An arginine projecting from a short helix marked the binding site, with exposed tryptophans on a loop and a strand nearby. The target was an endonuclease/exonuclease/phosphatase domain-containing protein from Fagales, possibly a single domain of it, and the binder was a nanobody. All structures and binding effects described here were computed, and would need experiments to confirm them.

Target sequence: MNLILSWNVKGLNVVEKRLQIRNLLRTWRPDIVCLQETKLEWIARGIVRSIWSCPYIDWLYLGFKGASGGIVLMWDQRLVEKVEEAVGQFSVSCKFKNVGDMGQI

Starting nanobody, numbered sequentially along the chain: QVQLQESGGGLVQAGGSLRLSCAVSGITVSTYHLYWYRQAPGKQRELVAIIYKTGNIFYADSAKGRFTISRDNTKNTVYLQMDNLKPEDTAVYYCNADNFGGEYWGQGTQVTVSS

Predicted complex (target, then binder):
């Protein structure tokens, strides 16, 4: 069973918020994480690493656009593989398959 | 092995244009987030533009309205079209490809804008 964490974080530009989320991820150990309302215009690996330090994370980002406020989707590539994606004006949708169920393709 | 090779830099007068290219081998550009950074002497490296693997684009304030990032997946190449150049744009420009599991940098190309 996959554990998916989805959270409206109301800003990620403060280090304390990122540490709070990092601690939550260590506790729950999700496979897939979706954070909304990041309020970041852009991100790179530094922000992702500050939230989820696992070296096997991949991610997608839909930037801050008016009311959307930014959406980051992260997942552990050892556990799941992204097989489809759709990016809308205010949404990101992805389909994943489990790596362990289908072997390592 | 993975290589990112920037080209297209040089000396240009203010108001002029340059197109930077980043030819990529060893990885497929469409599966990576693609960044242009620049670093002027004595300054910290700064973001110029992003084209995320989804195709979504971001420009730093210094680049908005003047620079255009693009990629050509068939040529496995990333571009930065720079128009209306100013002396403040003088820097070494770096391309970067990152999908978190792997991060690769080019060697940089010098852009010099004379007044």
């Amino acid at each position: 069973m996959n554990l998916i964490l989805s959270w409206n974080v109301k800003g990620l530009n403060v280090v304390e918020k990122r540490l709070q989320i990092r601690n939550l991820l260590r506790t729950w150990r999700p496979d897939i994480v979706c954070l909304q309302e990041t309020k970041l215009e852009w991100i790179a690996r530094g922000i992702v690493r500050s939230i989820w330090s696992c070296p096997y994370i991949d991610w997608l980002y839909l930037g801050f656009k008016g009311a959307s406020g930014g959406i980051v989707l992260m997942w552990d590539q050892r556990l799941v593989e992204k097989v489809e994606e759709a990016v809308g004006q205010f949404s990101v949708s992805c389909k994943f398959k489990n790596v362990g169920d289908m072997g390592q393709i | 092995q993975v290589q990112l090779q920037e080209s297209g830099g040089g000396l240009v007068q203010a108001g002029g244009s340059l197109r930077l290219s980043c030819a990529v081998s060893g990885i497929t550009v469409s599966t990576y987030h693609l960044y242009w950074y620049r670093q002027a002497p004595g300054k910290q490296r700064e973001l110029v533009a992003i084209i995320y693997k989804t195709g979504n684009i971001f420009y730093a304030d210094s680049a908005k309205g003047r620079f255009t990032i693009s990629r050509d997946n068939t040529k496995n190449t990333v571009y930065l079209q720079m128009d209306n150049l100013k002396p403040e744009d003088t820097a070494v420009y770096y391309c970067n490809a990152d999908n978190f599991g792997g991060e690769y940098w080019g060697q940089g190309t010098q852009v010099t804008v004379s007044s």

In the starting model, the binder's CDR3 loop met that arginine, Arg45, through Asp98, Phe100 and Glu103. Binder residues Leu47, Ile50 and Phe58 gathered around the target's Trp42, while binder Tyr35 and Tyr52 hydrogen-bonded to the backbone of target Ile43. Along the target strand, Asp58, Trp59 and Leu60 were met by the binder's Lys53, His33 and Thr54, respectively.

There was reason to expect that D98N with F100L, both in CDR3, made binding much weaker than in the starting design. The binder's Asp98 had formed a salt bridge with target Arg45, and Phe100 had bonded to that residue through its backbone. Asparagine removed the charge and leucine the ring, but the variant could not be placed reliably, and neither change could be blamed alone.

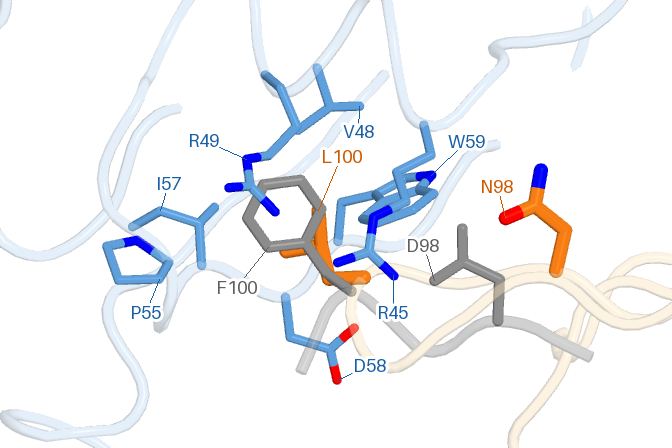
F100L and D98N near target Arg45, Val48 and Ile57, with old side chains in gray, new ones in orange and target residues in blue. In every panel, a dashed line is a polar contact in that particular model; the description keeps to bonds found in a majority of the models.

For the F58N variant, the predicted strength of binding shrank sharply. The binder's Phe58, in CDR2, had rested against target Glu41 and Trp42. No dependable binding geometry emerged with asparagine, probably because a small polar amide could not replace a broad ring beside tryptophan.

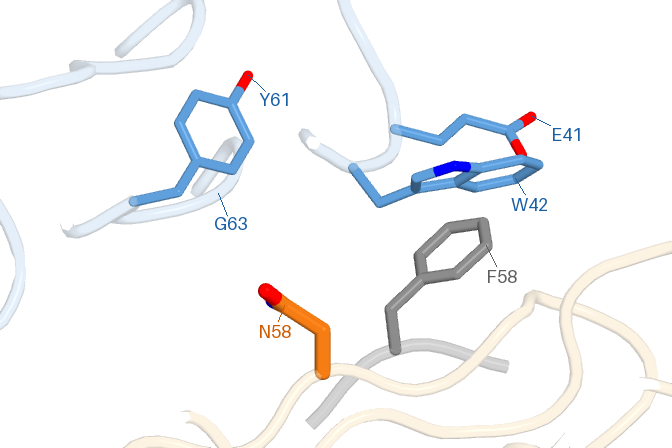
F58N beside target Glu41 and Trp42.

Against the best design so far, the variant combining F58L and E103L was predicted to bind far more weakly. It gave up both the binder's ring at target Trp42 and the salt bridge from Glu103 to target Arg45. Its position on the target was uncertain, and either loss could have been responsible.

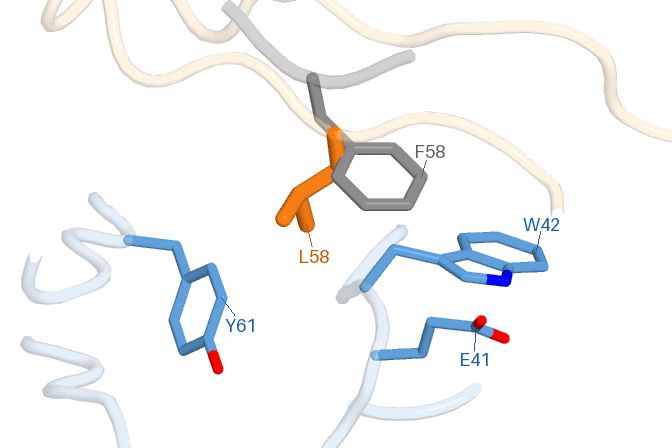
F58L near target Glu41, Trp42 and Tyr61.

The binder with Y52V and N56G, both in CDR2, was a much weaker predicted hit. Its Tyr52 had bonded to the backbone of target Ile43 and leaned on Tyr61, whereas Asn56 had only grazed the target around Tyr61 to Lys65. The shorter valine seemed the likelier cause, although the changes came together and the modelled complex was unreliable.

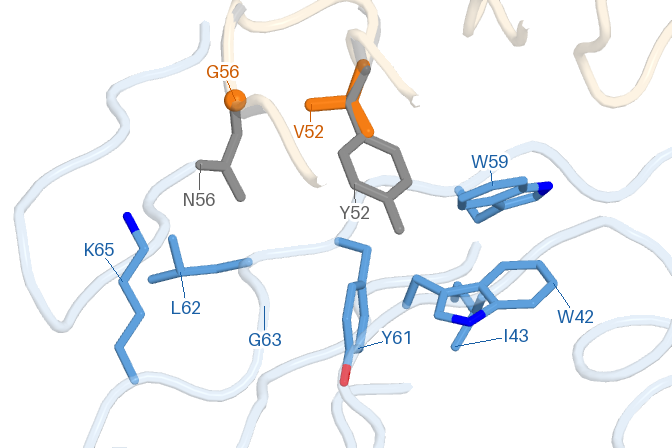
Y52V and N56G near target Ile43, Tyr61 and Leu62, with the variant laid onto the earlier design's pose.

There was reason to expect that F58M weakened binding. Methionine kept a sizeable nonpolar side chain where the binder's phenylalanine had met target Glu41 and Trp42, yet no trustworthy arrangement resulted. The decline was milder than with asparagine, suggesting that nonpolar bulk helped but did not substitute for a flat ring.

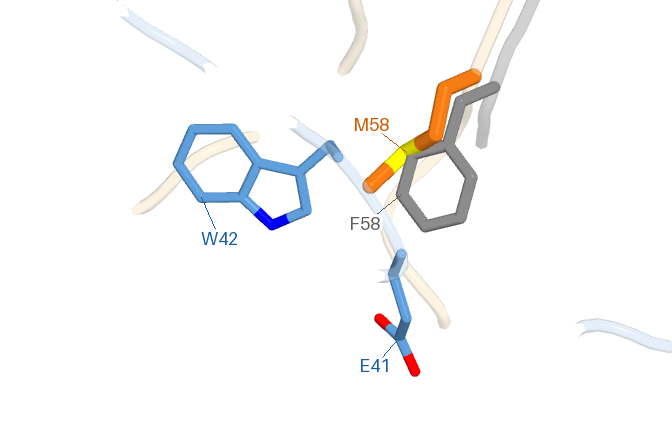
F58M beside target Glu41 and Trp42.

For the Y52L variant, computed binding strength fell steeply. Leucine could not reproduce the hydrogen bond from the binder's Tyr52 to the backbone of target Ile43, and offered no ring to target Tyr61. The new contacts were unresolved, but this single change showed that the predictions depended on the tyrosine.

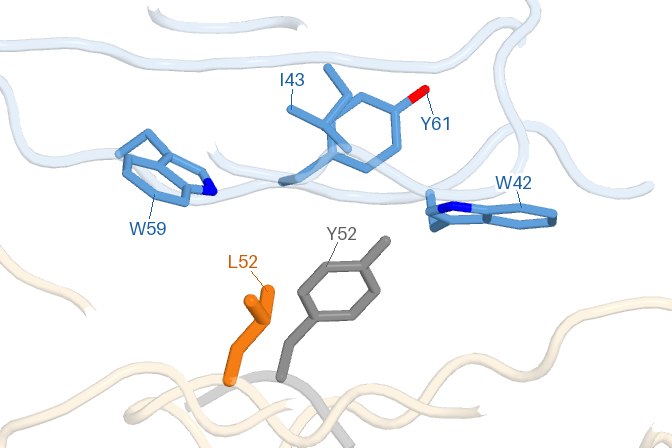
Y52L near target Trp42, Ile43 and Tyr61.

Compared with the best design so far, the Y52F and F100Y variant was expected to bind much less tightly. The binder lost a hydroxyl at position 52, by target Ile43, and gained one at position 100, by target Arg45. Loss of the bond to Ile43 was a plausible explanation, but the placement was doubtful and a penalty from Tyr100 could not be excluded.

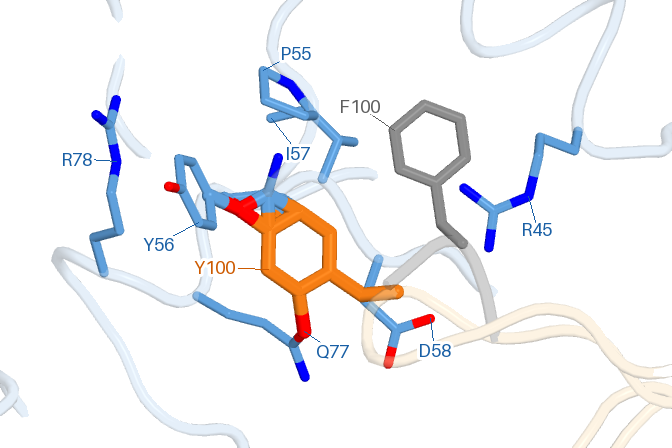
F100Y near target Arg45, Pro55, Ile57 and Gln77.

The binder carrying N56G and E103I came out as a far weaker hit in the predictions. Glycine removed a side chain that had scarcely reached the target, while isoleucine replaced the acidic partner of target Arg45. The lost charge pair may have mattered more, though glycine could also have loosened CDR2, and no reliable complex was available to decide.

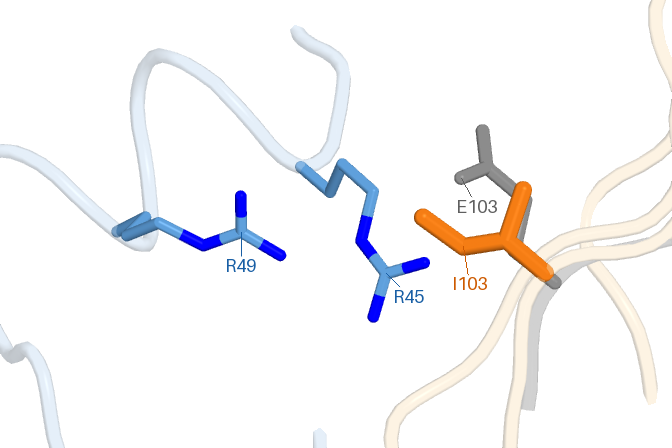
E103I near target Arg45 and Arg49, with the variant laid onto the earlier design's pose.

There was reason to expect that H33M, in CDR1, made binding much weaker. The binder's His33 had lain against target Trp59 and hydrogen-bonded to its backbone. The methionine variant found no settled position, which suggested that a compact polar ring suited this strand better than a flexible nonpolar chain.

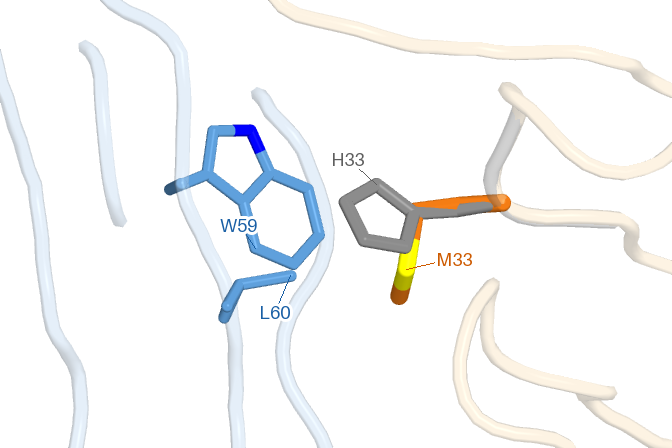
H33M near target Trp59 and Leu60, with the variant laid onto the earlier design's pose.

For the variant with T54N and F100M, the predicted strength of binding grew. The binder's Thr54 had touched target Leu60, whereas Asn54 lay against target Glu85 and hydrogen-bonded to it. Met100 retained the backbone bond to target Arg45 and added side-chain contact with Arg45, Val48, Arg49 and Ile57, perhaps because its flexible chain fitted between helix and strand. The binder's Gly101 also gained a backbone-to-backbone bond with target Pro55. The credit could not be divided, and both changes were carried forward in the new best design so far.

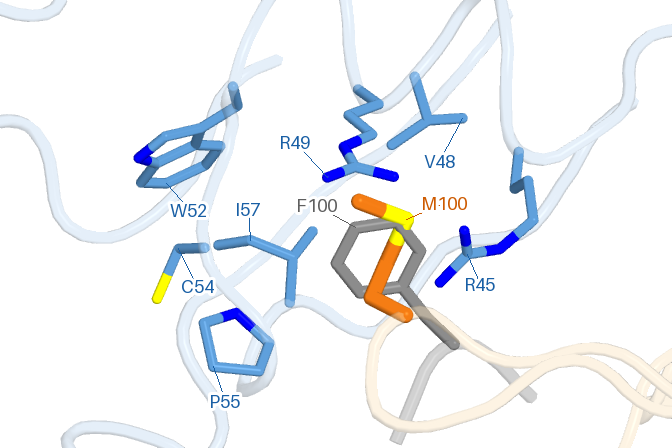
F100M among target Arg45, Val48, Arg49 and Ile57.

Set against this new best design, the G102D variant was predicted to bind far more weakly. The binder's Gly102 had only brushed target Arg45, and the aspartate variant could not be positioned with confidence. Although an acid near arginine might look favorable, CDR3 may have needed the small size or backbone freedom of glycine.

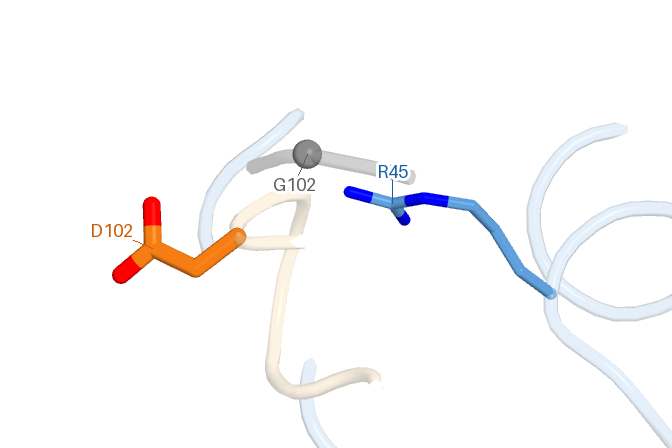
G102D beside target Arg45.

The binder with N99E was a much weaker computed hit. Its Asn99, in CDR3, had made no consistent contact with the target. Glu99 gained a hydrogen bond to target Gln77 but brought negative charge close to target Asp58, and the binder's Met100 lost its packing against target Arg45. Repulsion probably outweighed the added bond.

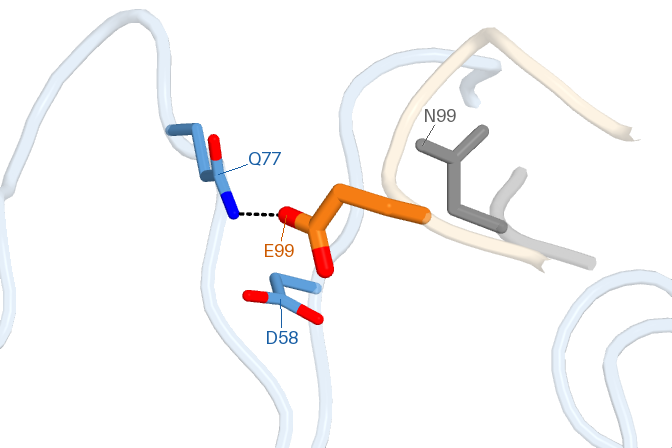
N99E near target Asp58 and Gln77.

There was reason to expect that D98Q with M100F made binding weaker. The binder's Gln98 still touched target Arg45, but exchanged the salt bridge for a bond to its backbone. The restored Phe100 lay against target Pro55, Tyr56, Ile57 and Gln77, away from the helix that methionine had engaged. Also lost were the binder's Gly101 bond to Pro55 and the packing of its Tyr52 on Trp59 and Glu103 on Arg45. The loop appeared to have shifted, though neither change was isolated as the cause.

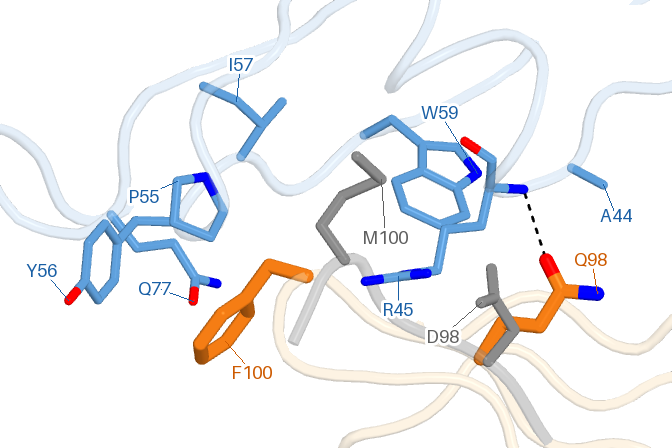
M100F and D98Q near target Arg45, Pro55, Ile57 and Gln77.

For the F58Y variant, the predicted strength of binding persisted at about the same level. The binder's Tyr58 kept the ring against target Glu41 and Trp42 and added a hydrogen bond to Glu41. This supported the inference that the ring was the useful feature, while the extra bond may merely have replaced bonds to water. Phe58 was retained.

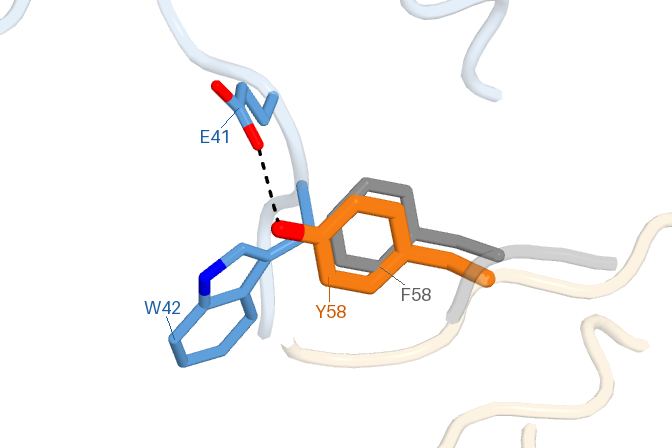
F58Y beside target Glu41 and Trp42.

Relative to the best design so far, the H33V and E103D variant was modelled as binding much more weakly. Valine removed the binder's ring from target Trp59, and aspartate kept the charge beside target Arg45 but shortened its reach. Either could have loosened the fit, and the resulting geometry was too uncertain to interpret.

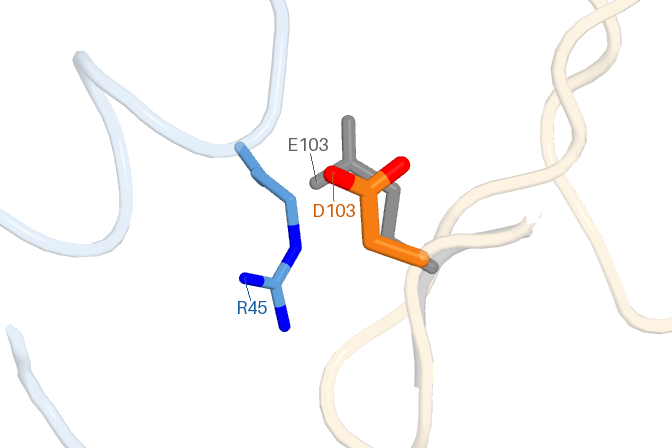
E103D beside target Arg45, with the variant laid onto the earlier design's pose.

The binder with D98S and G101P was predicted to be a far weaker hit. Its Asp98 had paired with target Arg45, and its Gly101 had bonded to the backbone of target Pro55. Serine lacks the charge, while proline stiffens a loop and has no backbone hydrogen to donate. No credible complex was obtained, and the two effects remained entangled.

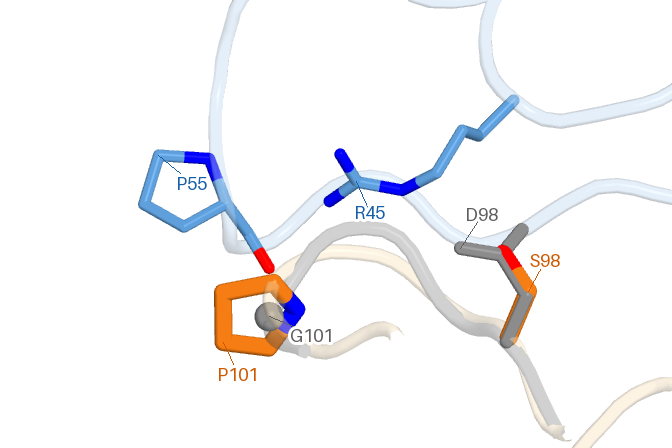
D98S and G101P near target Arg45 and Pro55, with the variant laid onto the earlier design's pose.

There was reason to expect that Y52M weakened binding greatly. In the best design so far, the binder's Tyr52 contacted target Trp59 and Tyr61 while bonding to the backbone of Ile43. Methionine left the binding mode unresolved. Like every other replacement here, it lacked a hydroxyl held at the end of a ring, which seemed to be what this spot required.

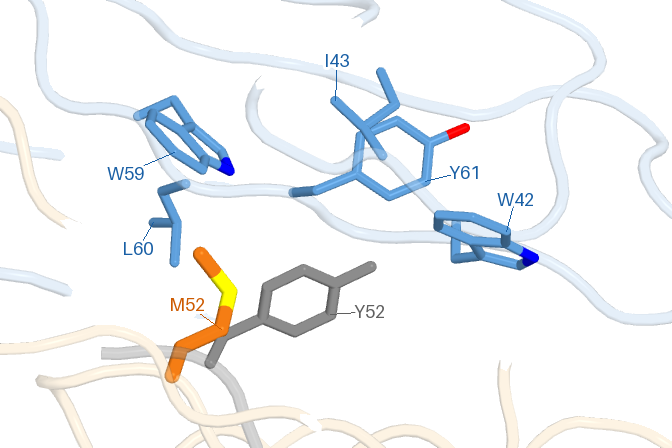
Y52M among target Ile43, Trp59 and Tyr61.

For the N54Y variant, the computed strength of binding increased. The binder's Asn54 had engaged target Glu85, whereas Tyr54 hydrogen-bonded to target Asp58 and lay against Asp58, Leu60, Trp75 and Lys82. Its ring probably gained by covering nonpolar strand surface while still offering a polar tip. In CDR3, Asp98 traded its salt bridge with target Arg45 for a bond to that residue's backbone, Met100 stopped packing against Arg45, and Gly101 lost its bond to target Pro55. The change was kept despite these losses.

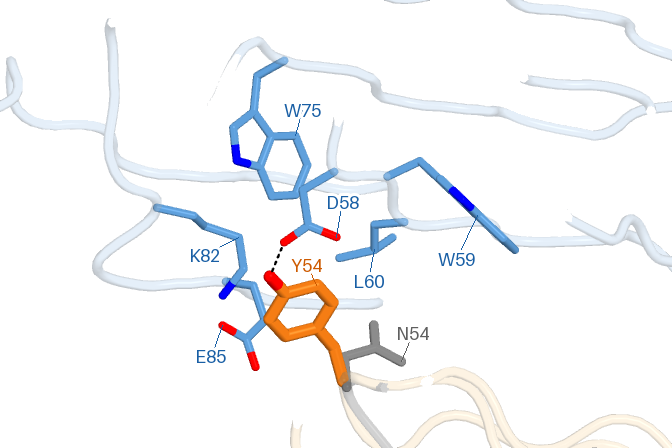
N54Y among target Asp58, Leu60, Trp75 and Lys82.

This variant was the best design overall. It differed from the start by T54Y and F100M, had a confidently modelled interface, and was predicted to bind far more strongly than the starting nanobody.

Final sequence: QVQLQESGGGLVQAGGSLRLSCAVSGITVSTYHLYWYRQAPGKQRELVAIIYKYGNIFYADSAKGRFTISRDNTKNTVYLQMDNLKPEDTAVYYCNADNMGGEYWGQGTQVTVSS

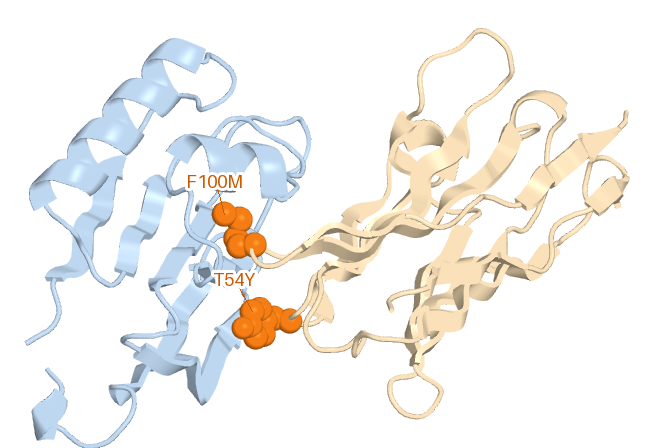
The whole final complex, with the target in pale blue, the binder in pale orange and the side chains that differ from the start as orange spheres.

Taken together, the predictions favored aromatic side chains along the target's Trp42 loop and adjoining strands. On the binder, that meant phenylalanine or tyrosine at position 58 against target Trp42, tyrosine at 52 reaching the Ile43 backbone, histidine at 33 against Trp59, and tyrosine at 54 over Leu60 and Trp75. The binder's Tyr35, Leu47, Ile50 and Lys53 also contributed contacts but were never varied.

At the target's Arg45 helix, the favored binder had methionine at position 100 against target Val48, Arg49 and Ile57, flanked by Asp98, Glu103 and glycines at 101 and 102. Of these positions, only 102 was changed alone, and the final model lacked salt bridges to Arg45, so close fit may have mattered as much as charge. The predictions disfavored replacing the binder's rings at 33, 52 or 58 with nonaromatic side chains, putting aspartate in place of Gly102, and placing an acid at 99 next to the target's Asp58.